Q: The target is a bacterial ester cyclase: MSTEENKALARRFRETMDEGHGAGMEEFVAPQVVMNFPGVPPLSRDQVKELVVAFYSAFPDLRQIFNDQIAEGEKVVSRVSFCGTHKGDFQGVPPTGKKVEFEAVLIDRFEDGKIVEHWSSLDMFGLMQQLGAIPAAE

The starting binder is a nanobody, numbered sequentially along its chain: QVQLQESGGGLVQPGGSLRLSCAASGSISIIFSMGWYRQAPGKQREPVAISLPGGNLMYAEPVKGRFTISRDNAQNKVYLQMNSLKPEDTAVYYCWLILSDDPDASWGQGTQVTVSS

Structure prediction before any mutation:
Amino acid sequence: MSTEENKALARRFRETMDEGHGAGMEEFVAPQVVMNFPGVPPLSRDQVKELVVAFYSAFPDLRQIFNDQIAEGEKVVSRVSFCGTHKGDFQGVPPTGKKVEFEAVLIDRFEDGKIVEHWSSLDMFGLMQQLGAIPAAE
Amino acid sequence: QVQLQESGGGLVQPGGSLRLSCAASGSISIIFSMGWYRQAPGKQREPVAISLPGGNLMYAEPVKGRFTISRDNAQNKVYLQMNSLKPEDTAVYYCWLILSDDPDASWGQGTQVTVSS
Repeated sequence: MSTEENKALARRFRETMDEGHGAGMEEFVAPQVVMNFPGVPPLSRDQVKELVVAFYSAFPDLRQIFNDQIAEGEKVVSRVSFCGTHKGDFQGVPPTGKKVEFEAVLIDRFEDGKIVEHWSSLDMFGLMQQLGAIPAAE
Repeated sequence: QVQLQESGGGLVQPGGSLRLSCAASGSISIIFSMGWYRQAPGKQREPVAISLPGGNLMYAEPVKGRFTISRDNAQNKVYLQMNSLKPEDTAVYYCWLILSDDPDASWGQGTQVTVSS
């Protein structure tokens, strides 16, 4: 698949997650995918789907806005902003009703039109500051 | 009003350990969240370790695997165990908390940690 085709797949995957709140992940993500997140052991596709569903449960209007995409070889790097409203429990924080915007960098490696490896880094401290769960820096 | 007092700071060699304590006193309702920030010379105050509602913990990337936050509810104390200390951990460490009925954080006065060979 070309780098442009992989960039389009990465975008369609994120849009599909926003529309279906995690439904349809299997169309884009291989069953043997390795999902990497800072500070935890790699997760399976099913484990990540549970986390994605929980995110949309907490932020039902969550949308991913693409700020930048770069592709080389089998990999696509996307810099996105997540925008939403905190309407459900999130990481033990009860709904605050606050509007949030936080950035992430996402890396997807494709084989045969499916994601087989993923890395991401999300600004979780920034999110928790916006929810009032940690103090802002002075 | 809640008053916070840190202790346990000091001078330590690289690779060493320190345990910071934070004692909370005053009118303590339900603690929503609590944690530690630090401020290195010439830098802004930054988060280090956080205890969220429901028991979830967050750590800044530079301290993951080396620092552990814990709490003694019976004594209204919060701890930061700091292992494998590095010179870049040199900072004033501040404890803080947020009560469920007050959106404003309460802060301690800070305790100096210096890691130097």

Where do they meet?

A: The site combines the target's helical Met124, Phe125, Met128 and Gln129 with loop residues, chiefly Gln91 to Pro94 and Gly132 to Pro135. The binder covers this largely nonpolar surface with all three CDRs and some framework. Every structure and outcome here is a model's prediction, plausible but unverified by measurement.

Q: Is the Phe32→Ile + Trp96→Leu candidate predicted to be the better binder?

A: No, far worse. Originally, the binder's Phe32 in CDR1 rests against the target's Pro94 and Ala133, and Trp96 in CDR3 against Ile134 and Pro135. With both rings gone, no reliable pose emerges. Lost nonpolar surface is a likely cause, though this candidate cannot separate the two replacements.

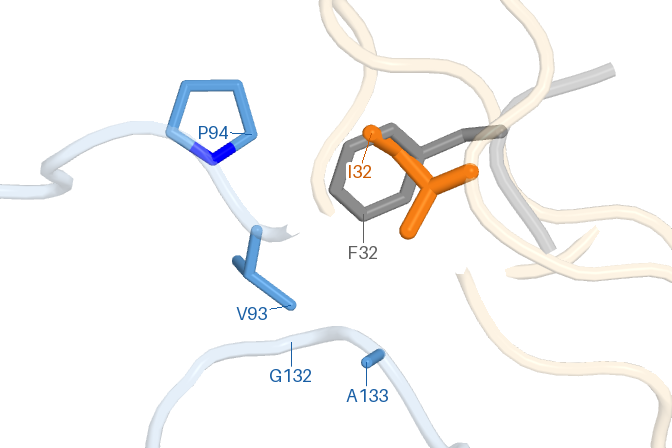
Phe32→Ile near the target's Pro94 and Ala133, with the old side chain gray, the new one orange and target residues blue. Here and below, any dashes link polar atoms that lie close in one sampled model; some don't hold up in repeat predictions, and the text doesn't count them.

Q: Does Tyr59→Asp favour binding or disfavour it?

A: Neither, the model suggests. This CDR2 position only grazes the target's Phe125 with either side chain, so there is little to lose.

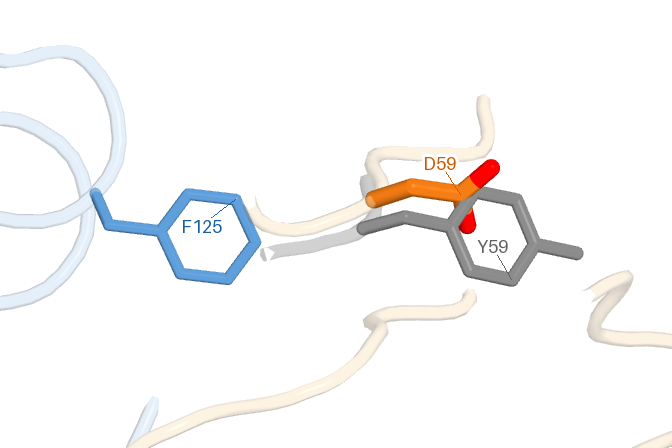
Tyr59→Asp beside the target's Phe125.

Q: What would you anticipate from Phe32→Ile alone?

A: Essentially no change in predicted binding. Isoleucine gives up the contacts with the target's Pro94 and Ala133, apparently at little cost. That points to Trp96→Leu, or the combination, as the earlier problem.

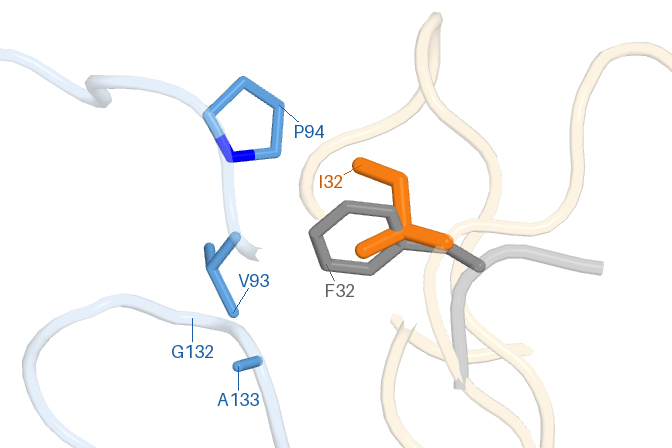
Phe32→Ile with the target's Val93, Pro94, Gly132 and Ala133.

Q: Any binding penalty from Ile98→Arg?

A: None; the prediction is a bonus. In CDR3, isoleucine lies against the target's Ile134, whereas arginine hydrogen-bonds to the backbone of Gly132. Its long, donor-rich side chain suits a backbone carbonyl, which seems to outweigh losing the bond from the binder's Tyr37 to the target's Gln129. This candidate becomes the incumbent.

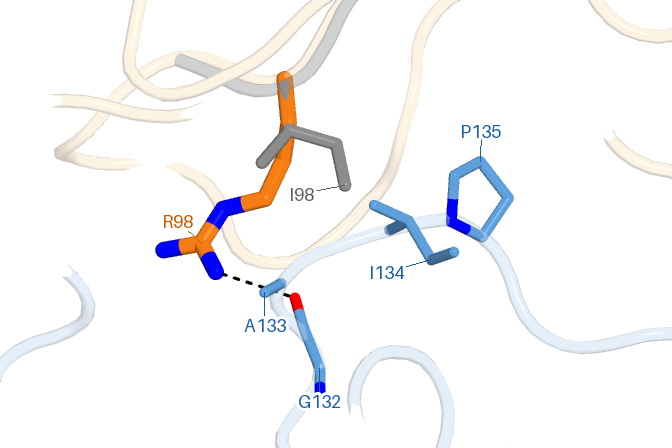
Ile98→Arg beside the target's Gly132 to Pro135.

Q: Is the binder worse than the incumbent after Leu52→Tyr + Met58→Leu + Arg98→Glu?

A: Yes, it is predicted to bind far worse. In the incumbent's CDR2, Leu52 touches the target's Met128, and Met58 spans Met124, Phe125 and Met128. The candidate has no dependable placement. Tyrosine adds bulk, leucine branches where methionine is flexible, and glutamate cannot donate arginine's hydrogen bond to Gly132; any could contribute.

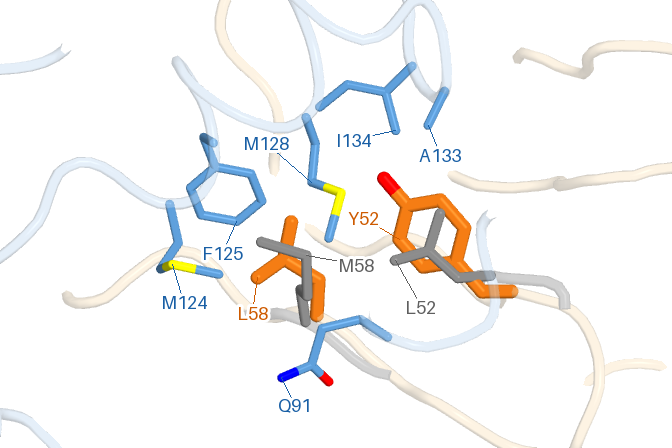
Leu52→Tyr + Met58→Leu laid onto the earlier pose, near the target's Met124, Phe125 and Met128.

Q: Is Trp96→Glu + Arg98→Trp + Ala105→Val a favourable change?

A: No, it is modelled as strongly unfavourable. These CDR3 positions hold the target's Gly132 to Pro135 loop, with Ala105 touching Pro135. Afterwards the model cannot settle on a pose. Putting a charge against nonpolar Ile134 and Pro135 is a plausible cause, as is removing arginine, but neither is isolated.

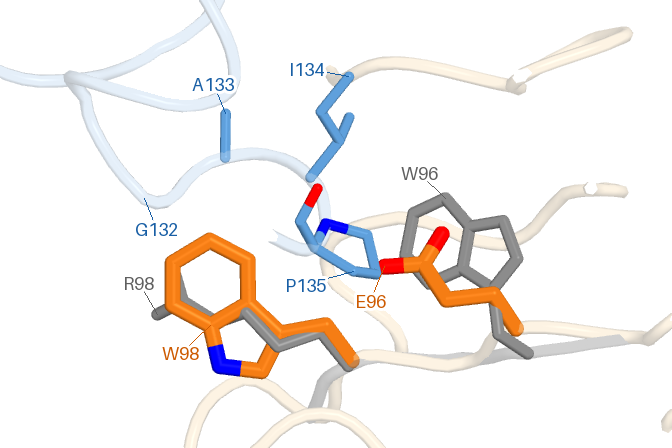
Arg98→Trp + Trp96→Glu laid onto the earlier pose, beside the target's Gly132 to Pro135.

Q: Is Ile50→Val + Gly54→Glu predicted to bind better?

A: Yes, better. In CDR2, the smaller valine keeps isoleucine's contacts with the target's Phe125 and Ile134. Glutamate reaches Gly92, where glycine had no lasting contact, but also approaches the like-charged Asp89. Elsewhere, the binder's Tyr37 regains its bond to Gln129, while its Asn56 settles against Gln91 and its Glu61 against Pro38. A subtle reseating may explain the gain, and both replacements join the incumbent.

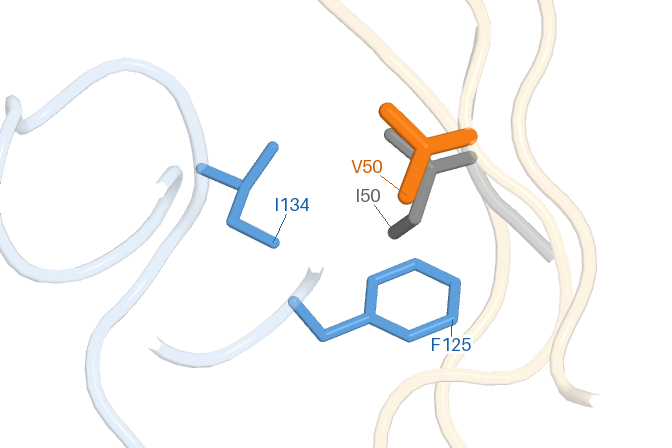
Ile50→Val with the target's Phe125 and Ile134.

Q: Does Ser33→Asn + Met58→Val help or hurt?

A: It hurts predicted binding badly. The binder's Ser33 in CDR1 hydrogen-bonds to the backbone of the target's Ala133, and Met58 covers the helical patch. No credible complex remains. Asparagine may be too long for that bond, or valine too short for the patch.

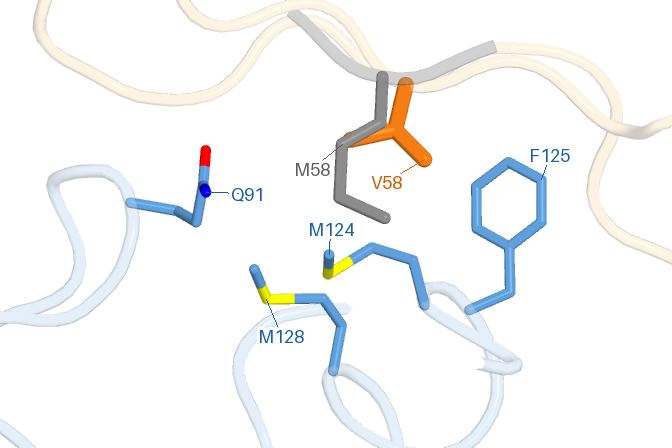
Met58→Val with the target's Met124, Phe125 and Met128.

Q: What would you expect from Ser100→Asp?

A: Essentially unchanged binding in the model. Neither residue at this CDR3 position engages the target consistently. The binder's Glu54 loses touch with the target's Gly92, without evident cost.

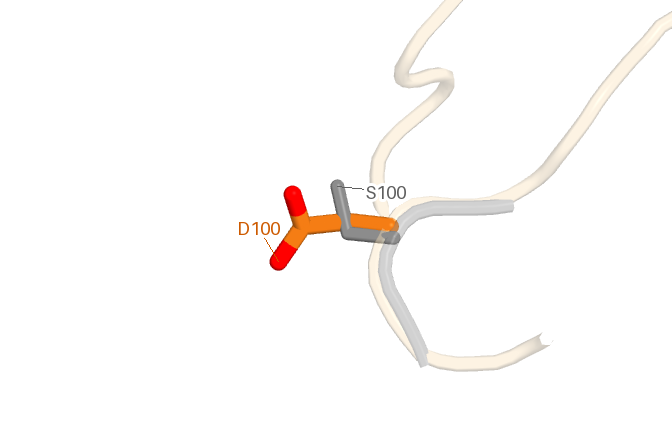
Ser100→Asp, with no target residue close enough to draw.

Q: Any penalty from Leu52→Pro + Pro53→Phe?

A: Yes, a heavy predicted penalty. The incumbent's Leu52 meets the target's Met128 and its Pro53 meets Gly92, but the candidate finds no convincing pose. Proline restricts the backbone, so removing one and introducing another may reshape CDR2.

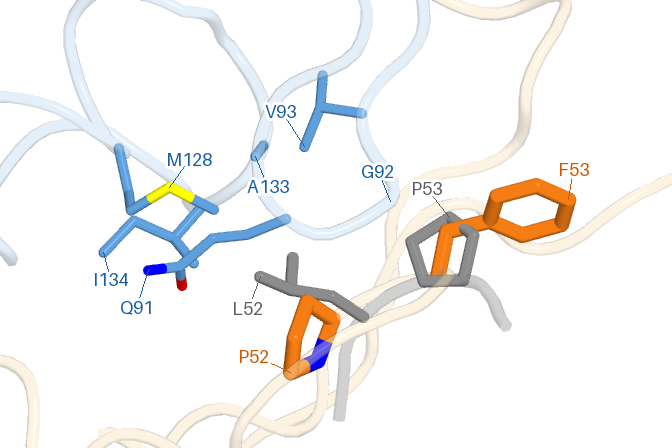
Leu52→Pro + Pro53→Phe near the target's Gly92 and Met128.

Q: Is the binder worse after Leu52→Phe + Pro53→Ser + Asn56→Pro?

A: Yes, far worse by prediction. Phenylalanine keeps the target's Met128 and adds Ala133 and Ile134. However, serine lets go of Gly92, and proline only brushes Gln91, whose backbone Asn56 had hydrogen-bonded. The binder's Phe32 also leaves Pro94, and its Glu54 moves away from Gly92 and Asp89. Extra nonpolar contact apparently cannot offset a loosened hold on this target loop.

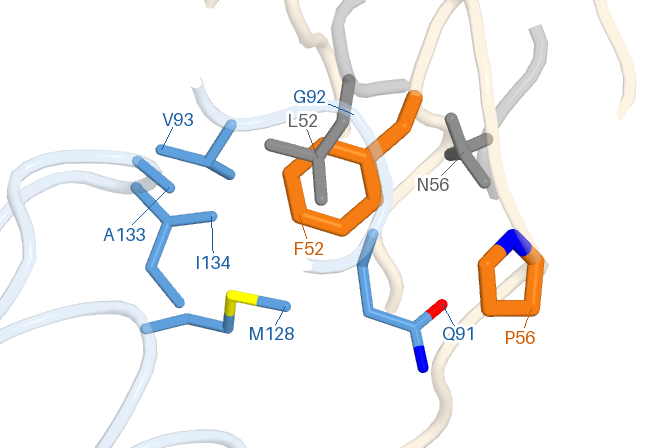
Leu52→Phe + Asn56→Pro with the target's Gln91, Met128, Ala133 and Ile134.

Q: Is Ile30→Ser favourable?

A: It is predicted to be neutral. This CDR1 position makes no sustained target contact before or after. The binder's Glu54 again slips off the target's Gly92, suggesting that contact is marginal.

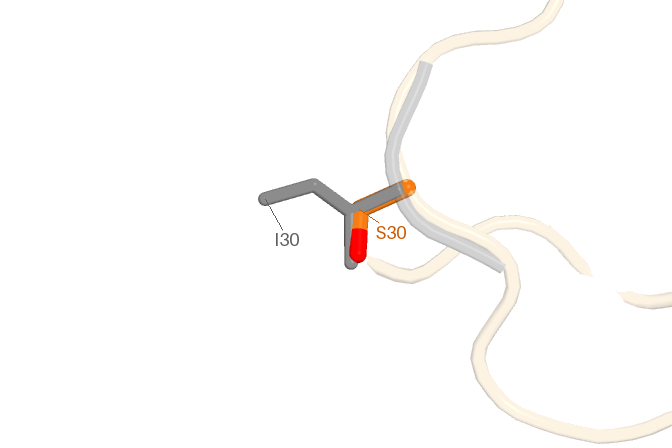
Ile30→Ser, with no target residue near enough to show.

Q: Is Gly55→Asp + Leu57→Thr + Ser100→Asp predicted to be the better binder?

A: No, comparable. None of these CDR2 and CDR3 positions holds the target, so the added charges probably face solvent. Only the contact from the binder's Glu54 to the target's Gly92 drops out.

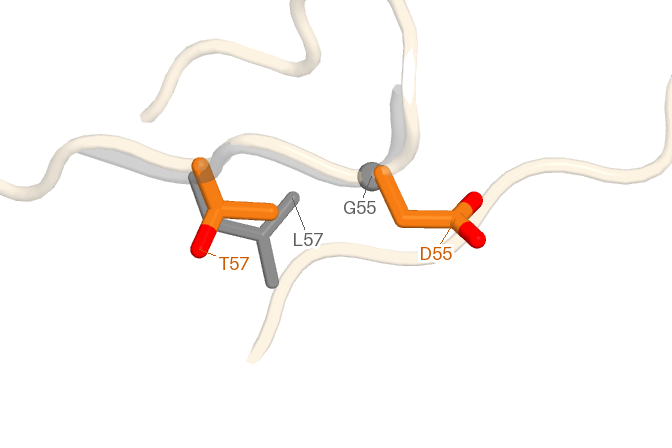
Gly55→Asp + Leu57→Thr, with no target residue within drawing range.

Q: Does Ile30→Ser + Leu57→Thr + Pro103→Asp favour binding or disfavour it?

A: Neither, as modelled. All three positions, including 103 in CDR3, stay out of steady contact. The binder's Leu52 and Glu54 lose the target's Met128 and Gly92 respectively, and the contacts do not explain why that costs so little.

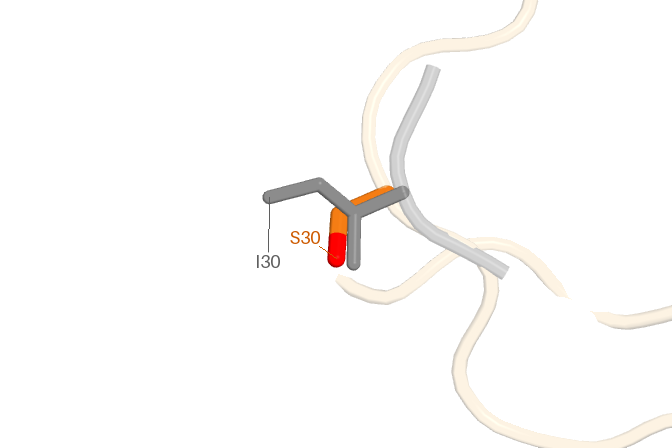
Ile30→Ser, with no target residue close enough to appear.

Q: What would you anticipate from Met58→Phe + Trp96→Ile?

A: A steep decline in predicted binding, with no trustworthy pose. A rigid ring may fit the target's Met124, Phe125 and Met128 less well than methionine, while isoleucine offers Ile134 and Pro135 less surface than tryptophan. Staying hydrophobic is seemingly not enough.

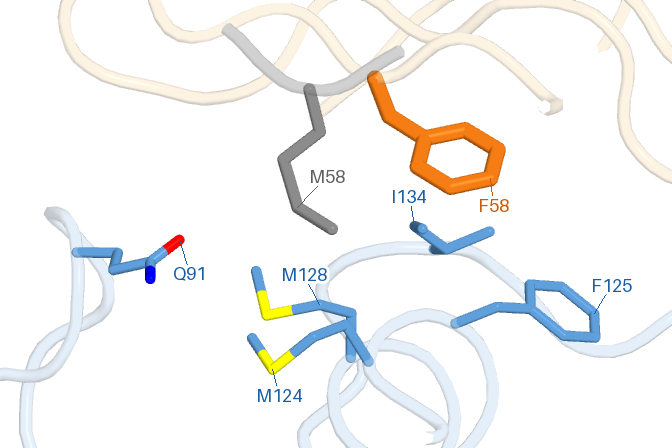
Met58→Phe with the target's Met124, Phe125 and Met128.

Q: Any penalty from Ile30→Ser + Met34→Ala + Ala105→Phe?

A: None; it is a predicted bonus. Alanine at the binder's position 105 touches only the target's Pro135, whereas phenylalanine spreads across Ala133, Ile134 and Pro135. The CDR1 positions 30 and 34 have no stable target contact either way. The ring is an appealing explanation, and Ile30→Ser alone looks neutral, but Met34→Ala could act indirectly. All three are kept.

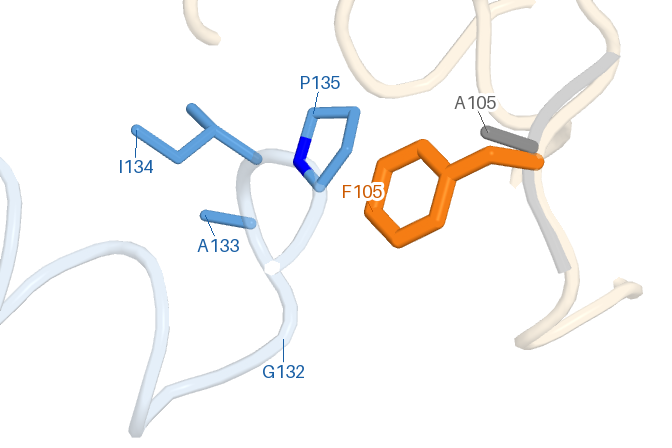
Ala105→Phe with the target's Gly132 to Pro135.

Q: Which design is best overall?

A: That last candidate, carrying Ile30→Ser + Met34→Ala + Ile50→Val + Gly54→Glu + Ile98→Arg + Ala105→Phe. It has a confidently modelled interface and is predicted to bind far better than the start: QVQLQESGGGLVQPGGSLRLSCAASGSISSIFSAGWYRQAPGKQREPVAVSLPEGNLMYAEPVKGRFTISRDNAQNKVYLQMNSLKPEDTAVYYCWLRLSDDPDFSWGQGTQVTVSS

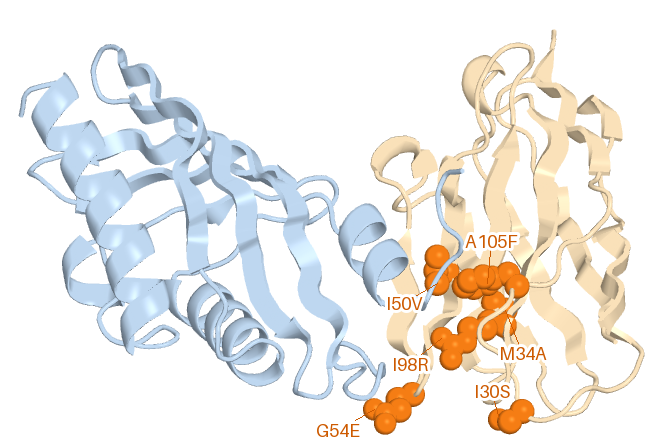
The whole final complex, target pale blue and binder pale orange, with side chains that differ from the start as orange spheres.

Q: What does this target want from a binder?

A: The predictions favour broad aromatic cover of the target's Ala133 to Pro135, from the binder's Trp96, Phe105 and Trp107. Its helical patch suits flexible Met58, flanked by nonpolar Pro47, Val50 and Leu52. Around these, they favour hydrogen-bonding side chains aimed at the target's backbone: Arg98 to Gly132, Ser33 to Ala133, Tyr37 to Pro135 and Asn56 to Gln91.

Binder positions 30, 55, 57, 59, 100 and 103 tolerate the polar replacements tried, and Phe32 can become isoleucine. The predictions argue against replacing Trp96 or Met58, or moving CDR2's proline, although those warnings all come from candidates with several replacements at once.